# A nanobody against a Rudanella LytTR-type protein

The starting design is a 113-residue nanobody set against an HTH LytTR-type domain-containing protein from Rudanella, possibly just one domain of it. Nobody has measured binding here: every structure and outcome comes from a prediction model.

Target sequence: MLCSSPLQKPMLAGKDQSAYLRIPGYKNRLTVDQIVWVQGDGNYCRIHLVNGRQIMISQTLKVMEGILPQLTRIHKSSMVNPGHVQDIHTLPGHHTGSVRLTGGVELSVARRRLDGVMALFRQPQMA

Starting nanobody: EVQLVESGGGVVQPGGSLRLSCVASRIDYSLSLMAWYRQTPGNQRDWLATIISGDETYYADSVKGRFTVSRDNAKNTVYLQMNSLRPEDTALYYCRDGYLGYWGQGTLVTVSS

A model of the two together, with the target as the first chain:
């Protein structure tokens, strides 16, 4: 007889911007727009919410990346909600960068991911 | 595909007010995470305000207290109420969808005496 827990994992439901995450043992719906970013910590993740609360999940960041396709991986230890990215800051010549998120959190972008992150948030140059 | 259309821009004197609108083209498209930006020639777009589901709002320091973002889901519309306008608020104003990252075409606001 297989144990049904603790291997339960969060599930995404709903469509588009109305999507929400169901978390085992957590009764409230968590709409994706409340999620600012997800922090990986080995075999656990910490979901950072817009109201400052955090939810611990017994899943790797890689697993959570598959569950939350709306979020963008920016670093080995973090993925962000693109809708919560306010600014992108870069250091010319160093190919390094960071993002500022709703609530003021600033996170590093991995060097190899910078071009892709820039493309998601790049504003067209005015002619 | 979703199209976002801004409107309500115009010419206004310093201290004046304008209300911008951003209308989504799809009736069944949720406007749960939306943001306003502005841009002057030669500069990057500056973030101004964000609204999420439950009508929680967040503002850049430069506009806090003067600008208010709101939403009417029945009309698929997000608004930016701009009060106490200053010459430095002159810019092309854009709304942005936080789900797919679509931008509108912008509406021009000019604040001059």
């Amino acid at each position: 007889m297989l144990c049904s827990s603790p291997l339960q994992k969060p599930m995404l439901a709903g469509k588009d911007q109305s999507a929400y995450l169901r978390i085992p043992g957590y009764k409230n719906r968590l709409t994706v727009d409340q999620i600012v970013w997800v922090q990986g910590d080995g075999n656990y993740c910490r979901i950072h919410l817009v109201n400052g609360r955090q939810i611990m999940i017994s899943q790797t960041l890689k697993v959570m990346e598959g569950i939350l396709p709306q979020l963008t991986r920016i670093h080995k230890s973090s993925m962000v909600n693109p809708g919560h990215v306010q600014d992108i800051h870069t250091l010319p010549g160093h190919h390094t960068g960071s993002v500022r998120l709703t609530g003021g959190v600033e996170l590093s972008v991995a060097r190899r991911r910078l071009d892709g992150v820039m493309a998601l948030f790049r504003q067209p140059q005015m002619a | 595909e979703v199209q976002l259309v801004e409107s309500g821009g115009g010419v206004v004197q310093p201290g004046g007010s304008l209300r911008l609108s951003c209308v989504a083209s799809r009736i069944d498209y949720s406007l749960s995470l939306m943001a306003w930006y502005r841009q002057t020639p030669g500069n990057q777009r500056d973030w101004l305000a964000t609204i999420i589901s439950g009508d929680e709002t967040y503002y850049a320091d430069s506009v806090k207290g003067r600008f208010t973002v709101s939403r009417d889901n029945a009309k698929n519309t997000v608004y930016l109420q701009m009060n106490s306008l200053r010459p430095e608020d002159t810019a092309l104003y854009y709304c942005r969808d936080g789900y797919l990252g679509y931008w509108g075409q912008g509406t021009l606001v000019t604040v001059s005496s």

Numbering is sequential along each chain, and residues are the nanobody's unless marked as the target's. CDR1 touches target Gln17, Asp33, Gly83 and His84, while CDR2 meets target Asp33, Val50 and Thr102. CDR3 reaches from target Asp16 and Gln17 to Leu120 and Phe121. The framework joins in at target Val85, Gln86, Gln123 and Pro124. Each round is compared with the best design so far.

## CDR1 and CDR2 around target Asp33

Leu33 rests on target Asp33, Gly83 and His84, Ile52 touches target Val50, and Ser53 hydrogen-bonds to target Asp33. What happens with tyrosine in place of Leu33, phenylalanine in place of Ile52 and asparagine in place of Ser53?

Prediction: The nanobody is far less likely to bind, and the model cannot place it reliably. Enlarging all three side chains may crowd this patch.

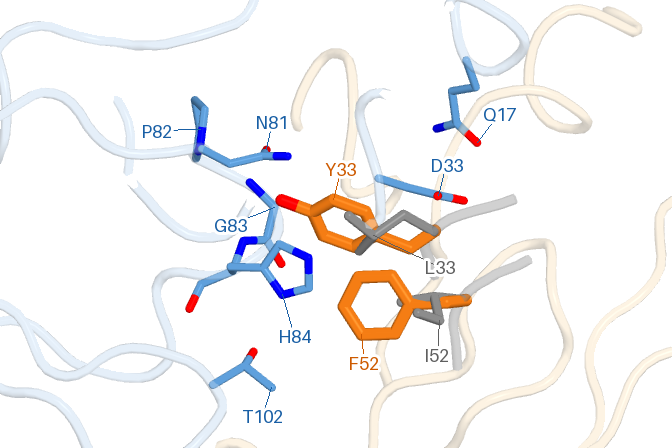
Tyr33 and Phe52 overlaid on the earlier pose near target Asp33 and His84, with old side chains gray, new ones orange and target residues blue. Throughout, dashed lines are the polar contacts of just the one model drawn; the discussion ignores those that don't recur across predictions.

Glu56 grazes target Val50, and Tyr58 lies against target Val50 and Thr102. What about isoleucine in place of Glu56, threonine in place of Tyr58 and phenylalanine in place of Leu33?

Prediction: By the model, binding is far more likely. Phe33 keeps leucine's partners and adds target Asn81, Ile56 has no lasting contact, and Thr58 only brushes target Thr102. The flat ring may cover the patch better, though its contribution is not isolated. All three substitutions carry forward.

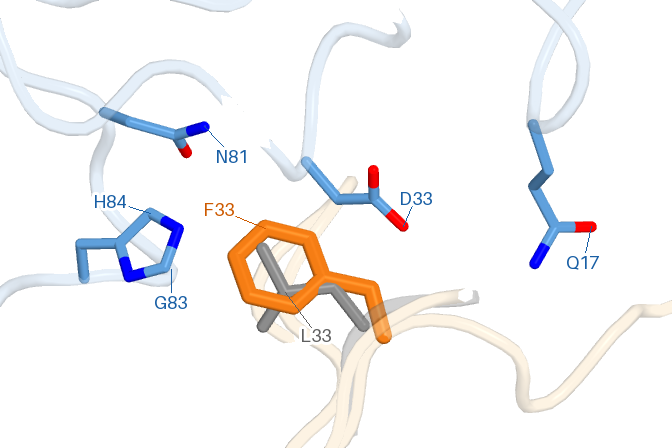
Phenylalanine in place of Leu33, with target Asp33, Asn81, Gly83 and His84.

## The loops and their edges

Neither Asp28 nor Gly101 makes steady contact. How does the design fare with tryptophan in place of Asp28 and serine in place of Gly101?

Prediction: It is less likely to bind. Trp28 finds no partner, and Ser101 just grazes target Leu120. The pose shifts, costing Tyr29 and Ser30 contacts with target Gln17 and parting Ile52 from target Val50, which may explain the decline.

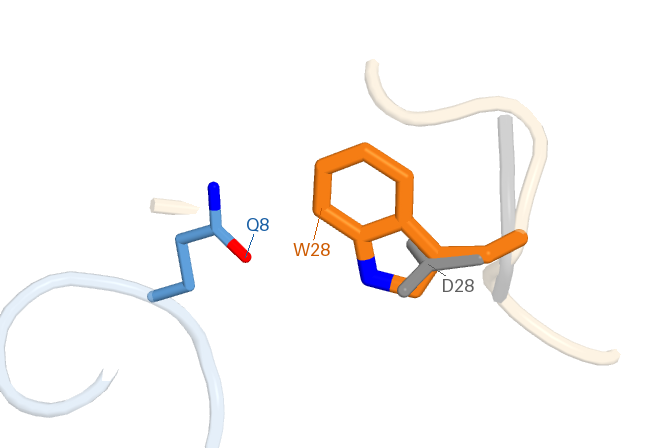
Tryptophan in place of Asp28 in the new pose, near target Gln8.

Ser30 hydrogen-bonds through its backbone to target Gln17, Ile52 now lies against target Asp33, Gln34 and Val50, and Tyr102 has no regular partner. What does asparagine in place of all three do?

Prediction: Binding becomes far less likely, with no dependable pose. A polar amide may be a poor substitute for isoleucine beside target Val50.

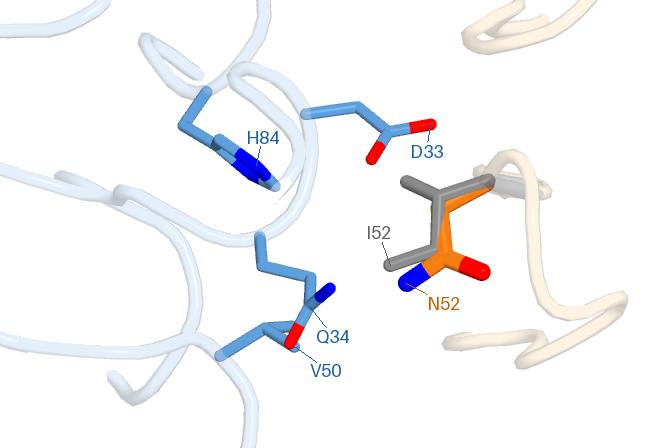
Asn52 overlaid on the earlier pose, with target Asp33, Gln34 and Val50.

Tyr99 touches target Val32 and hydrogen-bonds to the backbone of target Gln17, while Leu100 has no stable contact. What follows from arginine in place of Tyr99 and threonine in place of Leu100?

Prediction: The variant is about as likely to bind, and is not kept. Neither new residue engages the target, and CDR1 loses contacts with target Gln17. A new hydrogen bond from Trp103 to the backbone of target Arg122 may compensate.

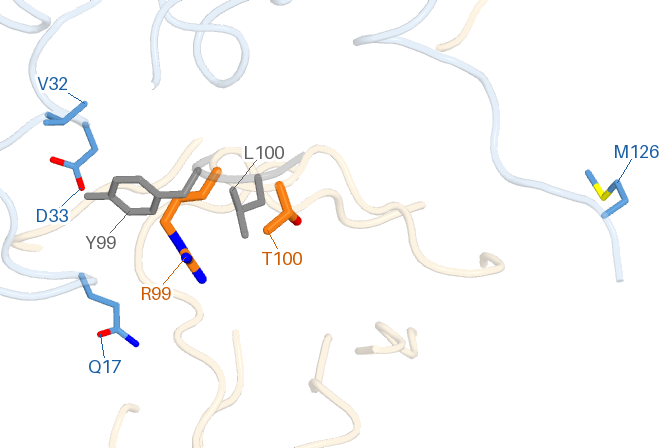
Arg99 and Thr100, with target Gln17, Val32 and Asp33.

Phe33 covers target Asp33, Asn81, Gly83 and His84, whereas Ile56 and Gly101 lack steady partners. What of proline in place of Phe33, glutamate in place of Ile56 and leucine in place of Gly101?

Prediction: The model rates binding far less likely and settles on no pose. Proline is a plausible cause, since it removes the aromatic ring and constrains the backbone.

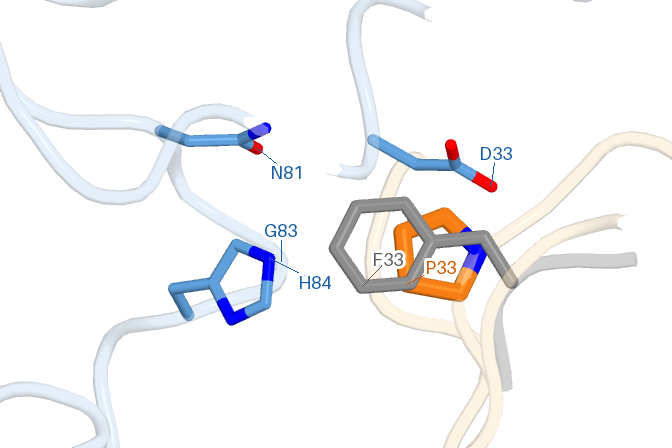
Proline in place of Phe33, with target Asn81, Gly83 and His84.

Thr57, like Leu100, makes no lasting contact, while Tyr99 meets target Gln17 and Val32. What happens with proline in place of Thr57, glutamate in place of Tyr99 and threonine in place of Leu100?

Prediction: This nanobody is far less likely to bind, and its placement is uncertain. Thr100 was tolerated earlier, so suspicion falls on proline distorting CDR2 or glutamate approaching the target's acidic Asp16 and Asp33.

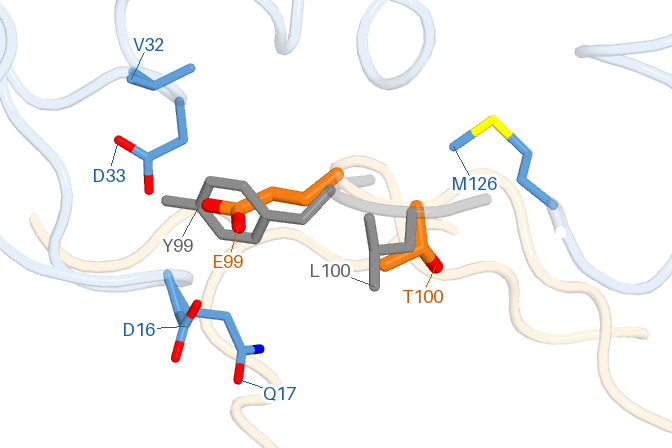
Glu99 and Thr100 overlaid on the earlier pose, with target Asp16, Gln17 and Asp33.

Ser32 skims target Gln17 and Asp33. How does phenylalanine in place of Ser32 fare, with arginine in place of the unengaged Asp28 and leucine in place of Tyr99, another neighbor of target Gln17?

Prediction: Binding is far less likely. The nanobody docks differently, and none of the new residues holds a contact, so the cause is unclear.

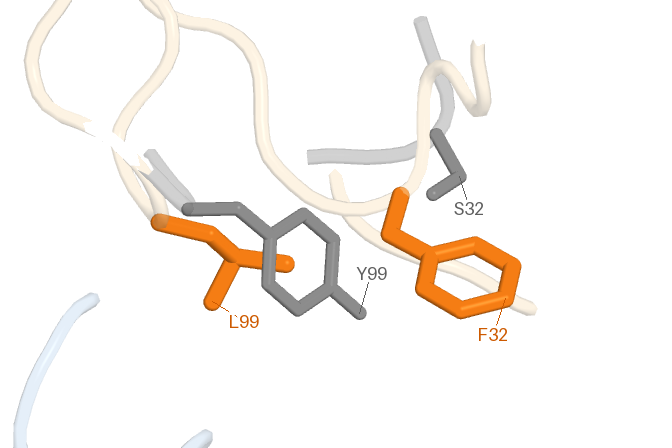
Leu99 and Phe32 in the new pose, with no target residue close enough to draw.

Tyr29 leans on target Gln17. What about serine in place of Tyr29, lysine in place of Phe33 on the target's Gly83 patch, and histidine in place of the unengaged Tyr102?

Prediction: The result is far less likely to bind. In a different pose, Lys33 hydrogen-bonds to the backbone of target Gly66, while Ser29 and His102 find no partner. Losing both CDR1 rings may undo the original fit.

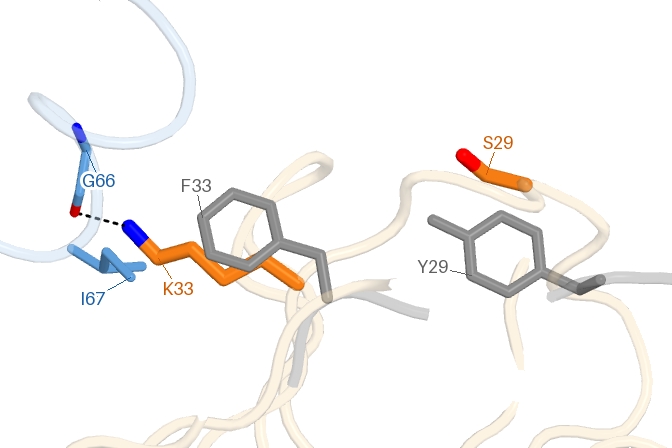
Lys33 and Ser29 in the new pose, with target Gly66 and Ile67.

Ser53 hydrogen-bonds to target Asp33, and Tyr99 to the backbone of target Gln17. What comes of glycine in place of Ser53, phenylalanine in place of Tyr99 and glutamine in place of the contact-free Tyr102?

Prediction: The model finds binding far less likely and offers no trustworthy pose. The missing hydroxyls at 53 and 99 could matter, but their effects cannot be separated.

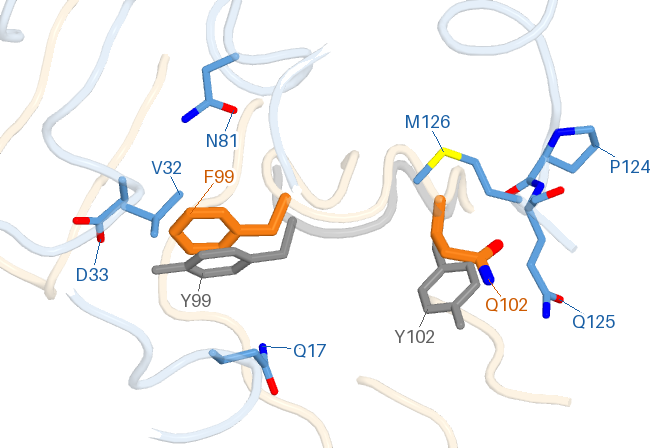
Phe99 and Gln102 overlaid on the earlier pose, with target Gln17, Val32 and Gln125.

## The target's Val50, Gln17 and Leu120 surfaces

Ile52 spans target Asp33, Gln34 and Val50, and Gly98 lightly touches target Asn81 and Gly83. What about valine in place of Ile52 and alanine in place of Gly98?

Prediction: The design is less likely to bind. Ala98 rests on target Gly83, but Val52 retains only target Asp33. Although Ile56 picks up target Val50, the shorter valine probably leaves this surface less well filled.

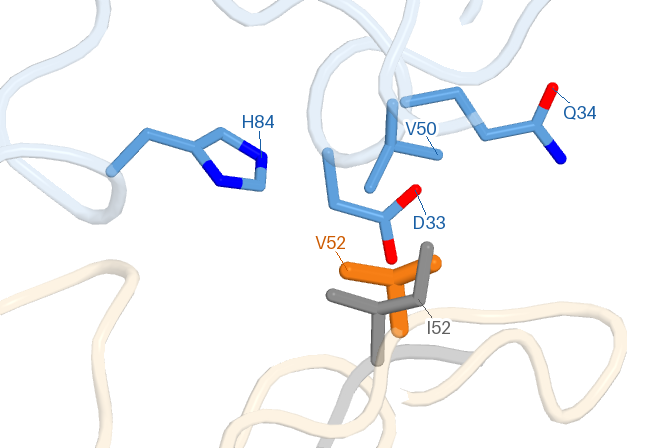
Valine in place of Ile52, with target Asp33, Gln34 and Val50.

Ser30 sits against target Gln17, and Gly101 has no steady partner. What happens with asparagine in place of Ser30 and leucine in place of Gly101?

Prediction: By the model, this nanobody is more likely to bind. Asn30 still touches target Gln17, without the backbone hydrogen bond, and Leu101 settles against target Pro82 and Leu120. That new hydrophobic contact is the likelier reason. Both substitutions carry forward, having earlier appeared in poorer designs with different companions.

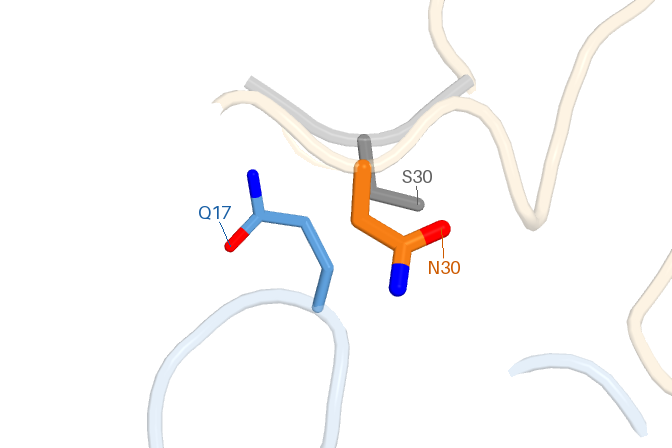
Asparagine in place of Ser30, beside target Gln17.

Ser53 now hydrogen-bonds to target Thr31 and Asp33, while Tyr99 touches target Gln17 and Val32 and bonds to target Asp33's backbone. What does tyrosine in place of Ser53 do, with threonine in place of Tyr99?

Prediction: Binding turns far less likely. Tyr53 keeps only its backbone bond to target Asp33, and Thr99 reaches only target Gln17. The thinner hydrogen-bond network is a probable cause.

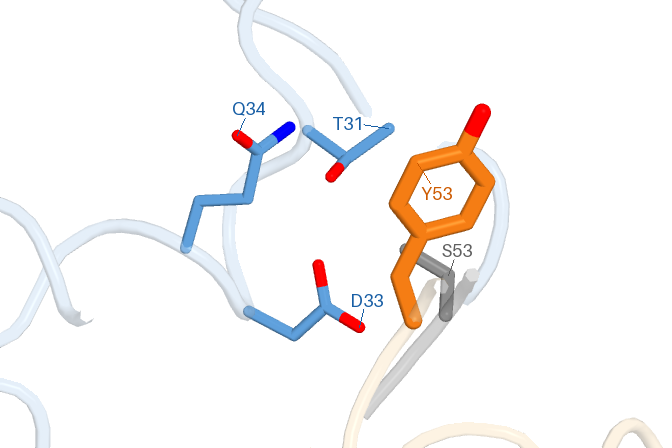
Tyrosine in place of Ser53, with target Thr31, Asp33 and Gln34.

Phe33 reaches target Asn81 and His84, and Leu101 meets target Pro82 and Leu120. How about leucine in place of Phe33 and tryptophan in place of Leu101?

Prediction: The variant is far less likely to bind. Trp101 adds target Phe121, but the pose shifts: Leu33 misses target Asn81 and His84, Tyr29 and Asn30 leave target Gln17, and Ile52 leaves target Val50. Either change in size could unseat the nanobody.

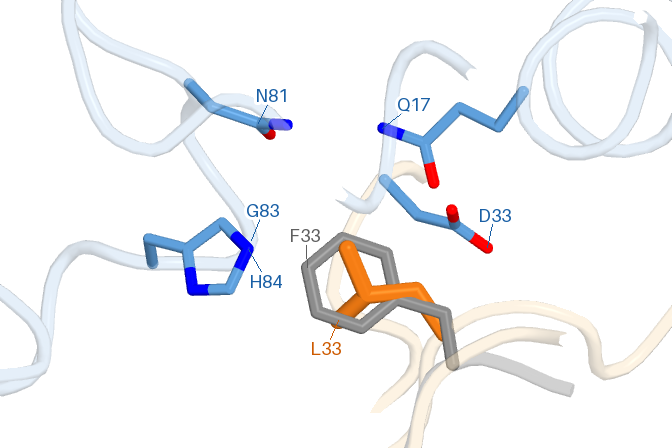
Leucine in place of Phe33, with target Gln17, Asp33 and Gly83.

Phe33, Ile52 and Tyr99 all touch target Asp33. What follows from tyrosine in place of Phe33, valine in place of Ile52 and threonine in place of Tyr99?

Prediction: The model makes binding far less likely. Tyr33 adds hydrogen bonds to target Asn81, Gly83 and His84, but Val52 and Thr99 lose contacts as before, and Ser53's bond to target Thr31 goes. The losses may outweigh the gains, or burying the hydroxyl may itself be costly.

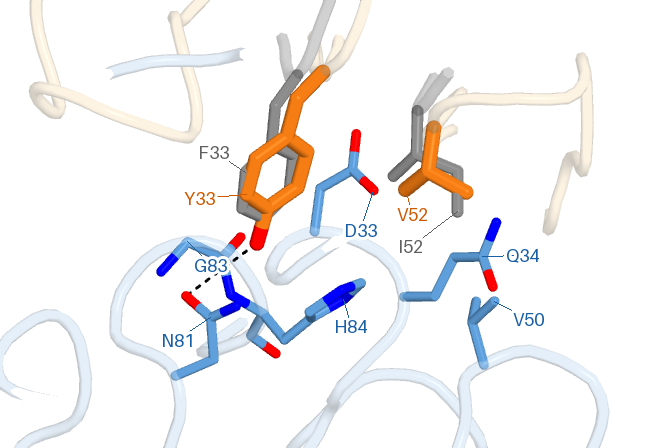
Tyr33 and Val52, with target Asp33, Val50, Asn81 and His84.

## Around target Thr102 and Gln17

Asn30 touches target Gln17, and Thr58 touches target Thr102. What about serine in place of Asn30 and histidine in place of Thr58?

Prediction: The likelihood of binding hardly moves, and the best design so far stays. Ser30 regains its backbone bond to target Gln17, and His58 keeps target Thr102, suggesting both positions have some freedom.

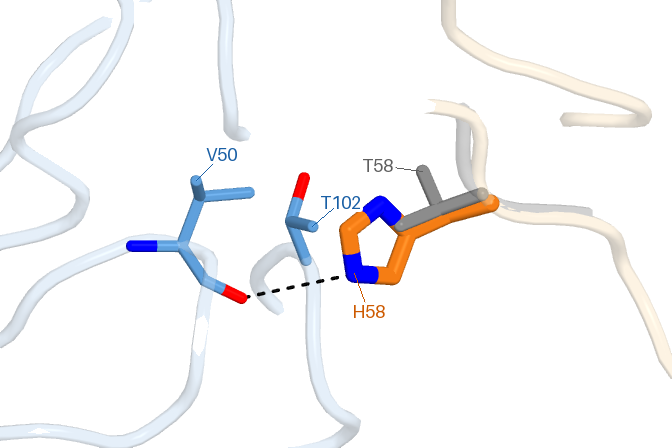
Histidine in place of Thr58, with target Val50 and Thr102.

Ile52 lies against target Asp33, Gln34 and Val50, and Tyr99 against target Gln17, Val32 and Asp33. What happens with proline in place of Ile52 and arginine in place of Tyr99?

Prediction: The nanobody is far less likely to bind, and no clear pose emerges. Arg99 was tolerated in an earlier design, so proline, shorter and more rigid than isoleucine, is the stronger suspect.

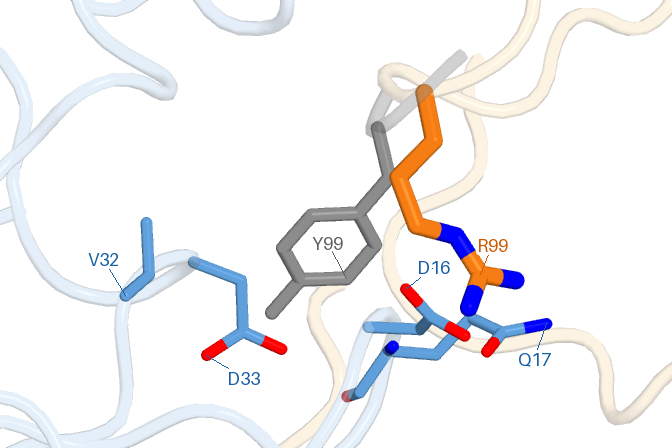
Arg99 overlaid on the earlier pose, with target Asp16, Gln17, Val32 and Asp33.

With Asn30 on target Gln17 and Thr58 on target Thr102, how do serine in place of Asn30 and valine in place of Thr58 fare?

Prediction: Binding is about equally likely, and neither substitution is kept. Ser30 again bonds to target Gln17, and Val58 touches target Thr102, so threonine's hydroxyl seems dispensable. Restoring Ser30 at no evident cost also points to Leu101 as the source of the earlier gain.

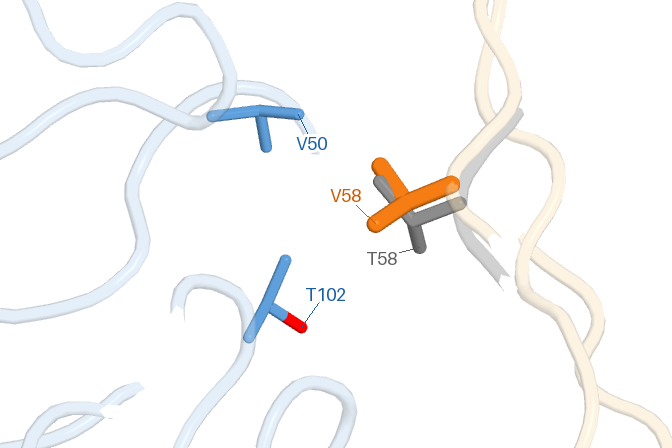
Valine in place of Thr58, with target Val50 and Thr102.

## The whole interface

The best design overall carries Asn30, Phe33, Ile56, Thr58 and Leu101. The model places it confidently and rates it far more likely to bind than the start.

Final nanobody: EVQLVESGGGVVQPGGSLRLSCVASRIDYNLSFMAWYRQTPGNQRDWLATIISGDITTYADSVKGRFTVSRDNAKNTVYLQMNSLRPEDTALYYCRDGYLLYWGQGTLVTVSS

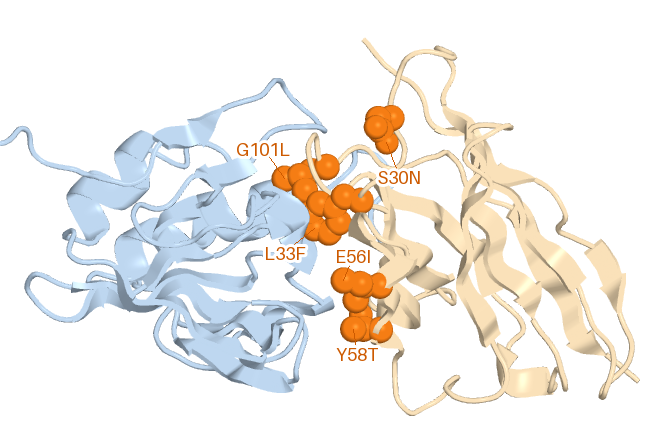
The final complex, with the target pale blue, the nanobody pale orange and side chains that differ from the start as orange spheres.

The predictions favor phenylalanine at 33 over target Asn81, Gly83 and His84, isoleucine at 52 reaching target Val50, and a small hydrogen-bonding serine at 53 beside target Thr31 and Asp33. Leucine at 101 suits the target's hydrophobic Pro82 and Leu120. Tyrosine at 99 bridges target Gln17, Val32 and Asp33, although arginine was once tolerated.

Around these, Tyr29 rests on target Gln17, Tyr37 and Arg96 bond to the backbone of target Val85 and Leu120 respectively, Trp47 meets target Gln86, and Arg45 and Trp103 meet target Gln123. Position 30 accepts serine or asparagine, and 58 accepts threonine, histidine or valine.

Substitutions always came in groups, so individual effects remain inferences. Still, the predictions argue against replacing Phe33, Ile52 or Ser53, putting proline in CDR1 or CDR2, and gaining a local contact at the price of shifting the whole pose.